The binder covers a surface of autophagy-related protein 8 where strands and loops run between helices, and where nonpolar patches lie among many charged side chains, most of them basic. The binder is a 91-residue miniprotein that meets this surface with its third and fourth helices and the loop between them. All structures and outcomes described here come from computation, and none has been measured.

Target sequence: MRSAFKNEHSFEKRKAEAERIRQKYPDRIPVICEKADRTDIPTIDKKKYLVPSDLTVGQFVYVIRKRIKLAPEKAIFIFVDEVLPATAALMSAIYEEHKDEDGFLYVSYSGENTFGQL

Starting binder sequence: MKEEFKEVIEILKEYYEKLENGEDVPTSDVKKLFKKLNKKYKKEGGKAAERIYAVLRLLESDLYWDMSEKDKKEQLMDIIEIGIDFLKMLL

The predicted pose of the binder on its target:
């Protein structure tokens, strides 16, 4: 299924918002973070993030963990273009390689390390 | 030193409890702790420097646009927990 954010907002509106955010916050990565398909991991209540460009993927995962109140024993995985990015990669590098045509980076999270359903 | 990280962890836990109980904790108080650590560990590099710096980066700016006062409190609580976790990894 496509991103809910893309279904809710036209391409032109998303692109204009991403451009405005990039101009106002040039040191930040505009990220849309959404729950992957049907998993029992909690649904995030904030999907629009301004991520410091020099944060690693692994450090950003901690932001998501705390936002969804995930118990410390539970696993979480993030996906970009259906692939698990290296945890040591910089978010800025992920952005340049995987940013959408609208200027946002789309990230999904799951409790399972396979891009699939229970 | 590990003792210094343990001390900061305990202070952060106290700040978190205050916020849970509806008391105010200014973001600047949390920044002060991590600025002190950053000044000490910046030259050493490695995991300590990286983790301390990451917490400072999270503290210095909004993580969402158009944040309410409730959002700012919740963000500070999230960052405190991240800070505790990152310091524990250095013990």
């Amino acid at each position: 299924m496509r991103s809910a954010f893309k279904n809710e907002h036209s391409f032109e509106k998303r692109k204009a918002e991403a451009e405005r955010i990039r101009q106002k916050y040039p040191d930040r990565i505009p990220v849309i973070c959404e729950k992957a398909d049907r998993t029992d991991i909690p649904t995030i209540d904030k999907k629009k993030y301004l991520v410091p460009s020099d944060l690693t993927v692994g450090q950003f995962v901690y932001v998501i963990r705390k936002r969804i109140k995930l118990a410390p024993e539970k696993a979480i995985f993030i996906f970009v273009d259906e692939v698990l990015p290296a945890t040591a990669a910089l978010m800025s590098a992920i952005y340049e390689e995987h940013k959408d045509e609208d200027g946002f980076l789309y990230v999904s999270y799951s409790g399972e390390n396979t891009f699939g359903q229970l | 030193m590990k003792e210094e990280f343990k001390e900061v962890i305990e202070i952060l836990k106290e700040y978190y409890e205050k916020l849970e109980n509806g008391e105010d904790v200014p973001t600047s108080d949390v920044k002060k702790l991590f600025k002190k650590l950053n000044k000490k560990y910046k030259k050493e590099g490695g995991k300590a420097a990286e983790r301390i710096y990451a917490v400072l980066r999270l503290l210095e700016s909004d993580l969402y646009w158009d944040m309410s006062e409730k959002d700012k409190k919740e963000q500070l609580m999230d960052i405190i927990e991240i800070g505790i976790d990152f310091l524990k990894m250095l013990l």

In the starting model, the backbone of binder Leu63 hydrogen-bonds to that of target Leu50, placing the loop against a strand. Each mutant is compared with the baseline, the best design up to that point, and every swap is in the binder.

With glutamine in place of Glu81, predicted affinity is essentially unchanged. Either side chain at this fourth-helix position rests against target Lys66, so the charge appears dispensable. The starting design remains the baseline.

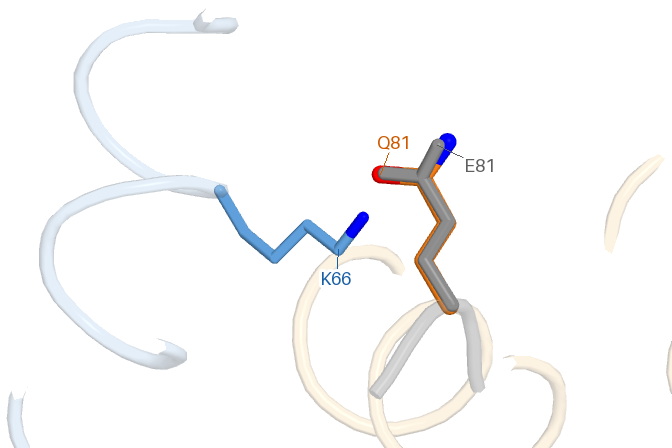
Glutamine in place of Glu81 beside target Lys66, with the old side chain in gray, the new one in orange and the target in blue. These views use one predicted model apiece and draw its polar contacts as dashes; some don't hold up in repeat predictions, and the text doesn't count them.

Glutamine in place of Glu60, in the loop, also leaves predicted affinity about level. The glutamate only grazes target Arg28 and the glutamine makes no lasting contact, so there seems little to lose. The swap is not kept.

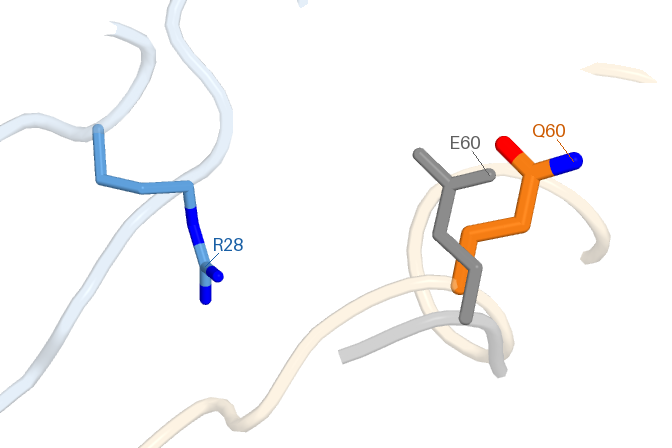
Glutamine in place of Glu60, with target Arg28.

Lysine in place of Asp78 lowers predicted affinity. From the fourth helix, the aspartate lies against target Lys66 and forms a salt bridge with target Arg67, whereas the lysine simply lies against that arginine. A positive charge beside these basic residues is probably unfavorable, and Asp78 stays.

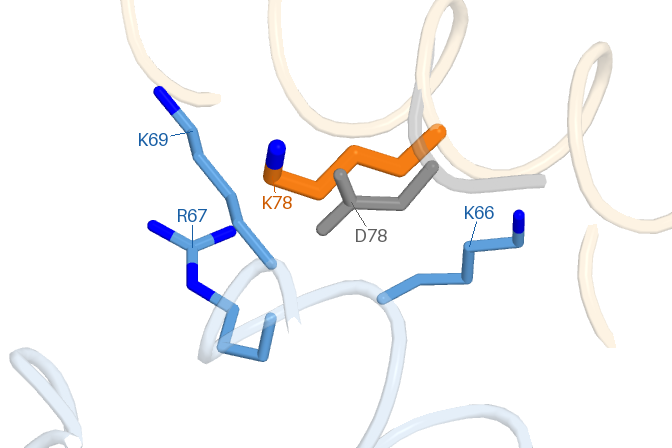
Lysine in place of Asp78, with target Lys66, Arg67 and Lys69.

A mutant with phenylalanine in place of Trp65, valine in place of Phe86 and isoleucine in place of Met89 has lower predicted affinity. In the loop, Phe65 keeps the tryptophan's packing, including against target Ile21, Leu50 and Phe104, but cannot hydrogen-bond to target Glu17. On the fourth helix, Val86 loses touch with target Gln59 and Tyr62, and Ile89 scarcely reaches that tyrosine. Thinner helix packing may contribute, but the swaps cannot be judged separately, and none is kept.

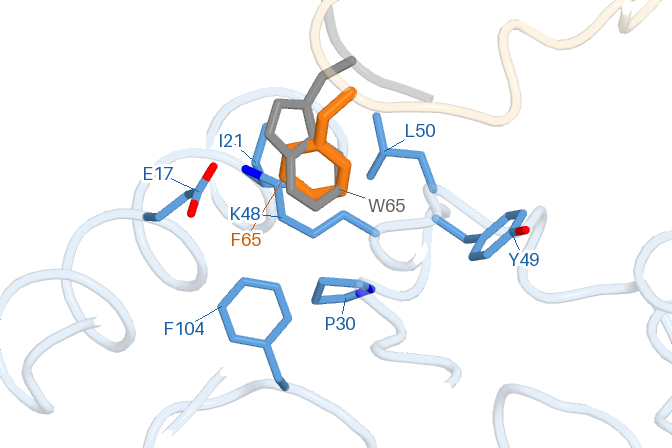
Phenylalanine in place of Trp65, with target residues including Glu17, Ile21, Leu50 and Phe104.

Leucine in place of Arg51, threonine in place of Ser61 and tryptophan in place of Phe86 together give higher predicted affinity. Leu51, on the third helix, brushes target Gln59, where the arginine had no stable contact. Thr61 packs against target Arg28 instead of hydrogen-bonding to it, and Trp86 presents a larger ring to target Gln59 and Tyr62, the phenylalanine's partners. Binder Glu50 also gains a hydrogen bond to target Gln59. No single swap can take the credit, and all three enter the new baseline.

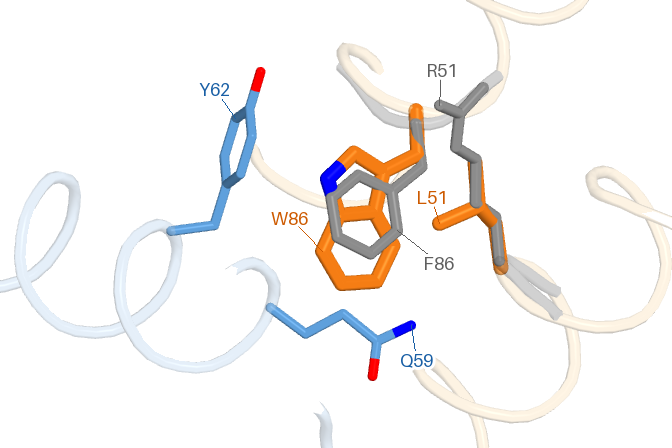
Tryptophan in place of Phe86 and leucine in place of Arg51, with target Gln59 and Tyr62.

With serine in place of Thr61, asparagine in place of Asp66 and tyrosine in place of Trp86, predicted affinity is lower. Ser61 only skims target Arg28, Asn66 gives up a marginal contact with target Lys48, and Tyr86 holds target Tyr62 but not Gln59. A salt bridge that the baseline makes between binder Glu60 and target Arg28 also disappears. Any of these losses could matter, and the mutant is set aside.

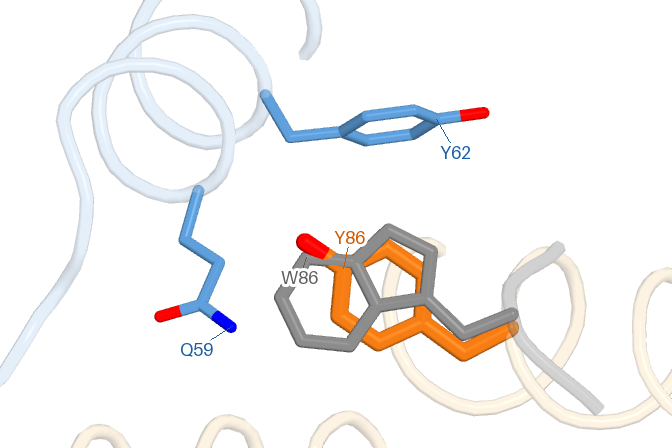
Tyrosine in place of Trp86, with target Gln59 and Tyr62.

Tryptophan in place of Arg57, on the third helix, makes predicted affinity much lower. The arginine forms salt bridges with target Asp27 and Asp54. The tryptophan touches both, along with target Arg28 and Pro52, but offers them no opposite charge. Packing apparently cannot replace charge pairing at this acidic spot, and Arg57 is retained.

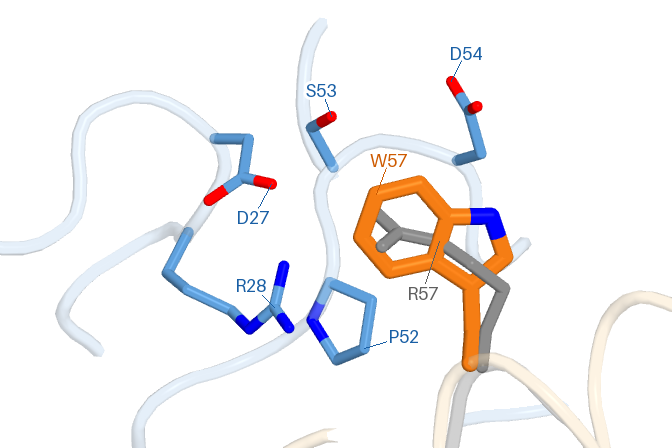
Tryptophan in place of Arg57, with target Asp27, Arg28, Pro52 and Asp54.

Combining glutamate in place of Asp78, valine in place of Ile82 and asparagine in place of Trp86 lowers predicted affinity sharply. In the baseline, these fourth-helix residues together cover target Gln59, Tyr62, Val63 and Lys66. The mutant cannot be placed reliably on the target, so its contacts are unknown, though shrinking two hydrophobic side chains plausibly undermines this face. The baseline stands.

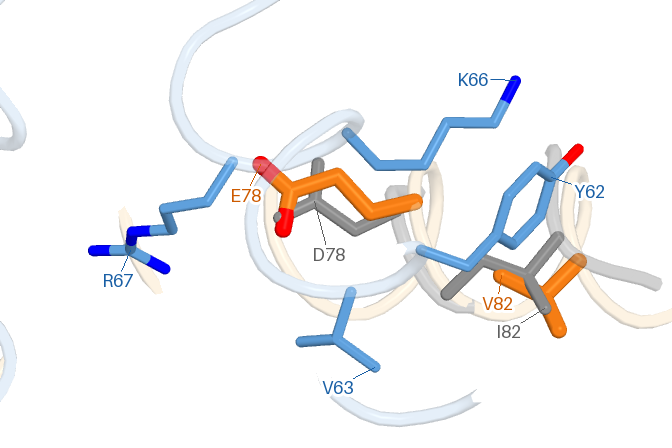
Valine in place of Ile82 and glutamate in place of Asp78, with target Tyr62, Val63, Lys66 and Arg67.

Tyrosine in place of Trp86, this time alone, gives lower predicted affinity. The ring again keeps target Tyr62 and loses target Gln59, and the hydrogen bond from binder Glu50 to that glutamine is among the other contacts lost. Tryptophan stays, and its advantage over tyrosine probably comes from a ring system broad enough to span both target residues.

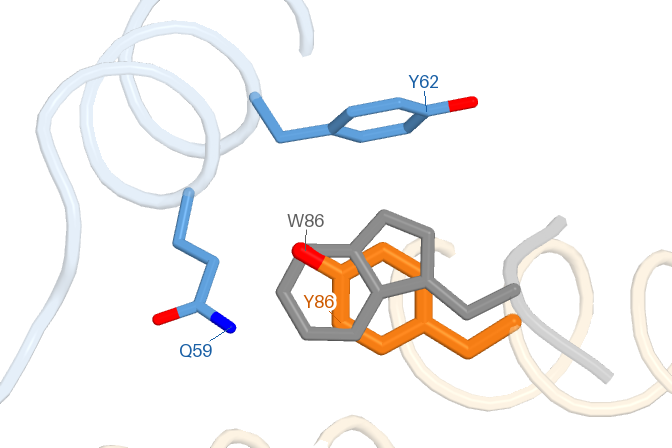
Tyrosine in place of Trp86, beside target Gln59 and Tyr62.

For serine in place of Ala54, proline in place of Arg57 and phenylalanine in place of Tyr64, predicted affinity is far lower. Ser54 turns a faint contact with target Gln59 into a hydrogen bond, and Phe64 preserves the loop's packing against target Lys46, Tyr49 and Arg67. Pro57 touches only target Pro52, leaving the two target aspartates without their arginine. That loss and proline's tendency to disrupt helices are likely contributors, though neither is isolated here. None of the swaps is carried forward.

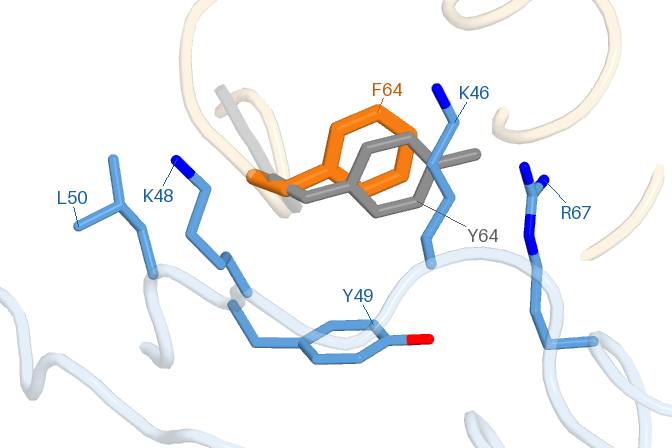
Phenylalanine in place of Tyr64, with target residues including Lys46, Tyr49 and Arg67.

Glutamine in place of Tyr64, methionine in place of Asp66 and glutamate in place of Ile82 bring a large drop in predicted affinity. No trustworthy arrangement of the complex emerges, so only the old contacts offer clues. The mutant removes a ring from beside target Tyr49 and puts a charge where isoleucine lay against target Tyr62, Val63 and Lys66. Either could be costly, and the baseline is kept.

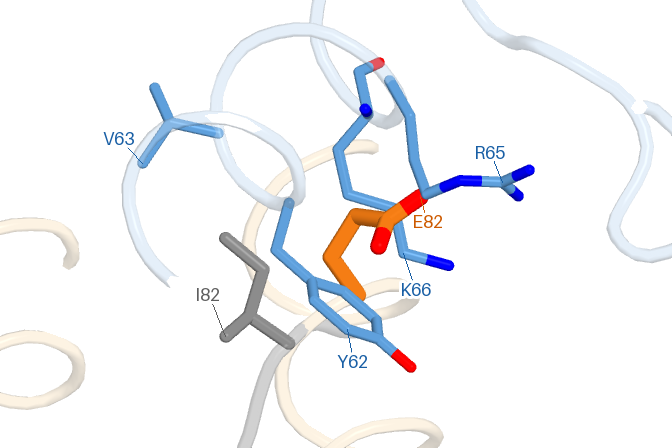
Glutamate in place of Ile82, overlaid on the baseline's pose, with target Tyr62, Val63, Arg65 and Lys66.

With glutamine in place of Glu60, isoleucine in place of Tyr64 and tryptophan in place of Asp78, predicted affinity hardly moves. Gln60 loses the salt bridge to target Arg28, and Ile64 keeps target Lys46 and Tyr49 but not Arg67. Where the aspartate touched only target Lys66, Trp78 also reaches target Tyr49, Val63 and Arg67 and hydrogen-bonds to the valine's backbone. Binder Asp71 and Glu74 lose their salt bridges. Gains and losses may cancel, and the mutant is not adopted.

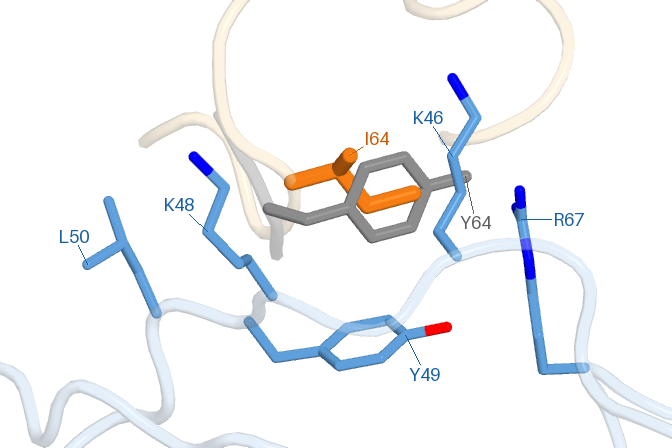
Isoleucine in place of Tyr64, with target residues including Lys46, Tyr49 and Arg67.

Phenylalanine in place of Ala54 results in much lower predicted affinity. The ring presses against target Leu55 and Gln59, which the alanine only grazes, but binder Glu50 loses its hydrogen bond, Glu60 its salt bridge and Arg57 its packing against target Asp54. The extra bulk may disturb how the third helix sits, and alanine stays.

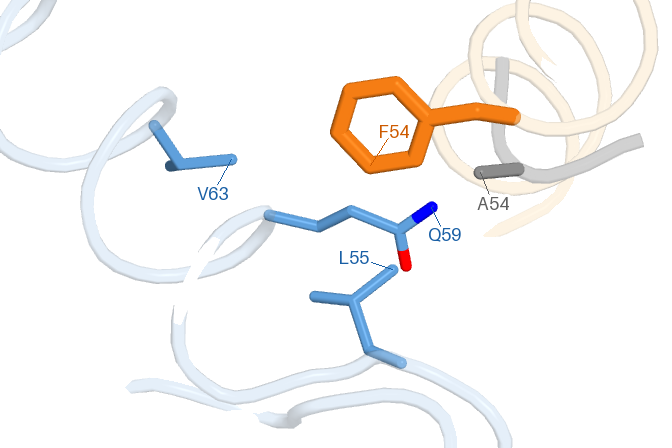
Phenylalanine in place of Ala54, with target Leu55, Gln59 and Val63.

Glutamate in place of Trp65 results in higher predicted affinity. The tryptophan hydrogen-bonds to target Glu17 and nestles among target Ile21, Lys48, Tyr49, Leu50 and Phe104. The glutamate instead forms a salt bridge with target Arg20 and packs against and hydrogen-bonds to target Tyr25. These polar contacts may outweigh the lost packing and the nearby like charge of target Glu17, although the contacts alone do not fully explain the gain. This mutant becomes the baseline.

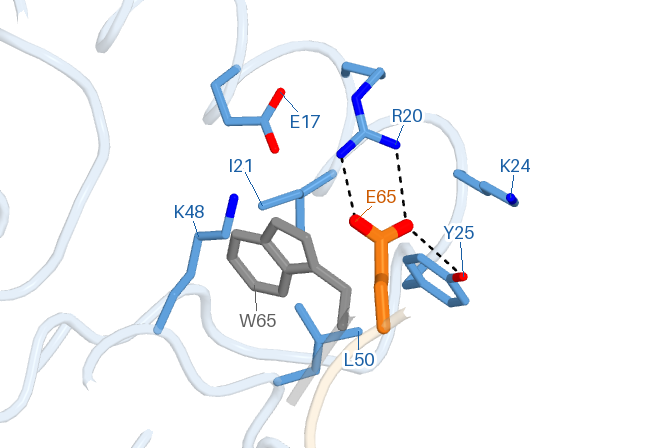
Glutamate in place of Trp65, with target residues including Glu17, Arg20, Ile21 and Tyr25.

Aspartate in place of Glu81 yields about the same predicted affinity. The shorter side chain still lies against target Lys66 and adds a salt bridge to it, which may be worth little in competition with water. Glu81 is retained.

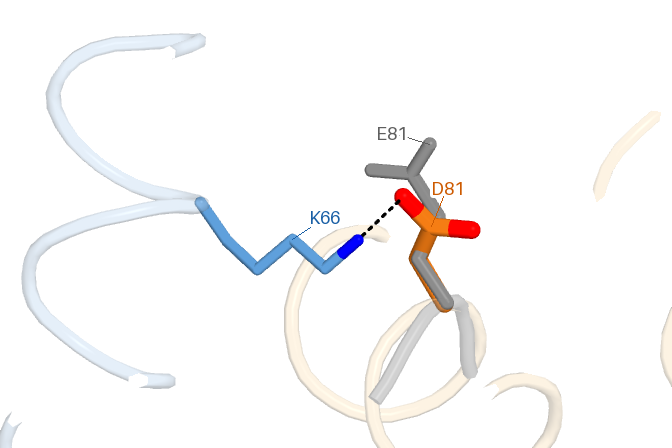
Aspartate in place of Glu81, with target Lys66.

With glutamate in place of Asp71, on the fourth helix, predicted affinity holds steady. The aspartate has no persistent target contact in this baseline, while the longer glutamate forms a salt bridge with target Lys46. Binder Glu74 meanwhile loses its bridge to target Arg67, possibly an even trade, and the swap is left out.

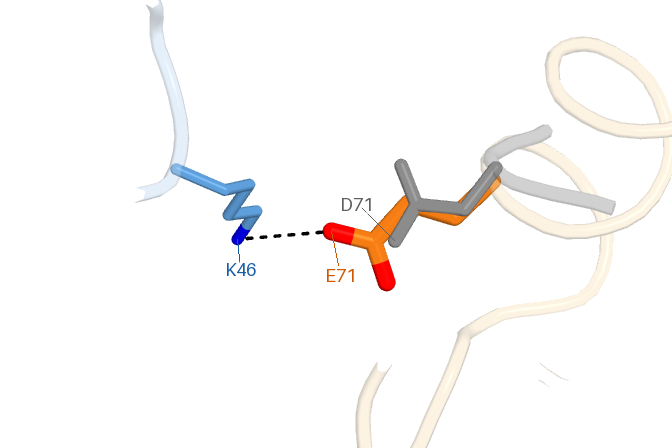
Glutamate in place of Asp71, with target Lys46.

Glutamine in place of Met89 makes no appreciable difference to predicted affinity. Near the end of the fourth helix, both side chains merely brush target Tyr62, which suggests a peripheral position. Methionine stays.

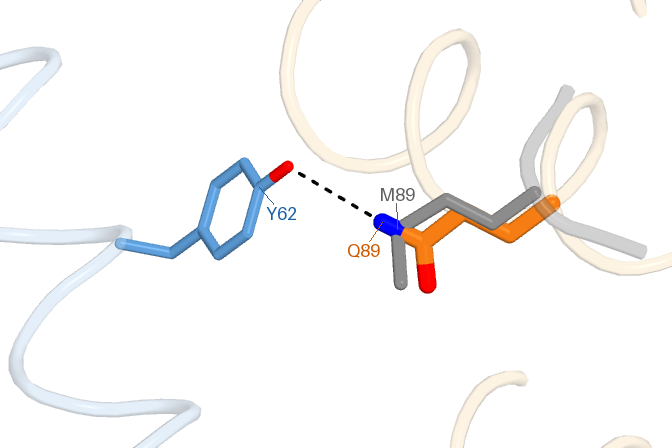
Glutamine in place of Met89, with target Tyr62.

The best design overall carries leucine in place of Arg51, threonine in place of Ser61, glutamate in place of Trp65 and tryptophan in place of Phe86. Its predicted affinity is higher than that of the starting binder, and its interface is modelled with confidence.

Final binder sequence: MKEEFKEVIEILKEYYEKLENGEDVPTSDVKKLFKKLNKKYKKEGGKAAELIYAVLRLLETDLYEDMSEKDKKEQLMDIIEIGIDWLKMLL

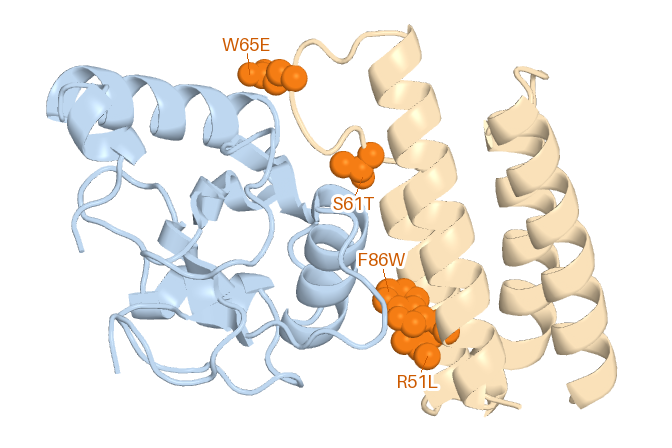
The whole final complex, with the target in pale blue, the binder in pale orange and the side chains that differ from the start as orange spheres.

Against this target, the predictions favor a third helix with arginine at position 57, paired with target Asp27 and Asp54, and a small residue at 54, close to target Gln59. In the loop, the favored design keeps the backbone hydrogen bond from Leu63 to target Leu50, packs Thr61 against target Arg28 and rests a large side chain at 64 on target Lys46 and Tyr49. At 65, a glutamate reaching target Arg20 and Tyr25 is preferred to tryptophan. On the fourth helix, the predictions favor tryptophan at 86, across target Gln59 and Tyr62, and probably isoleucine at 82, against target Val63, though the evidence for the latter comes only from combined swaps.

Acidic side chains on that helix face target Lys66 and Arg67, but an added salt bridge from position 71 or 81 brings no clear predicted gain. The changes to avoid are removing the arginine at 57, adding bulk at 54, placing a positive charge at 78 and shrinking the ring at 86.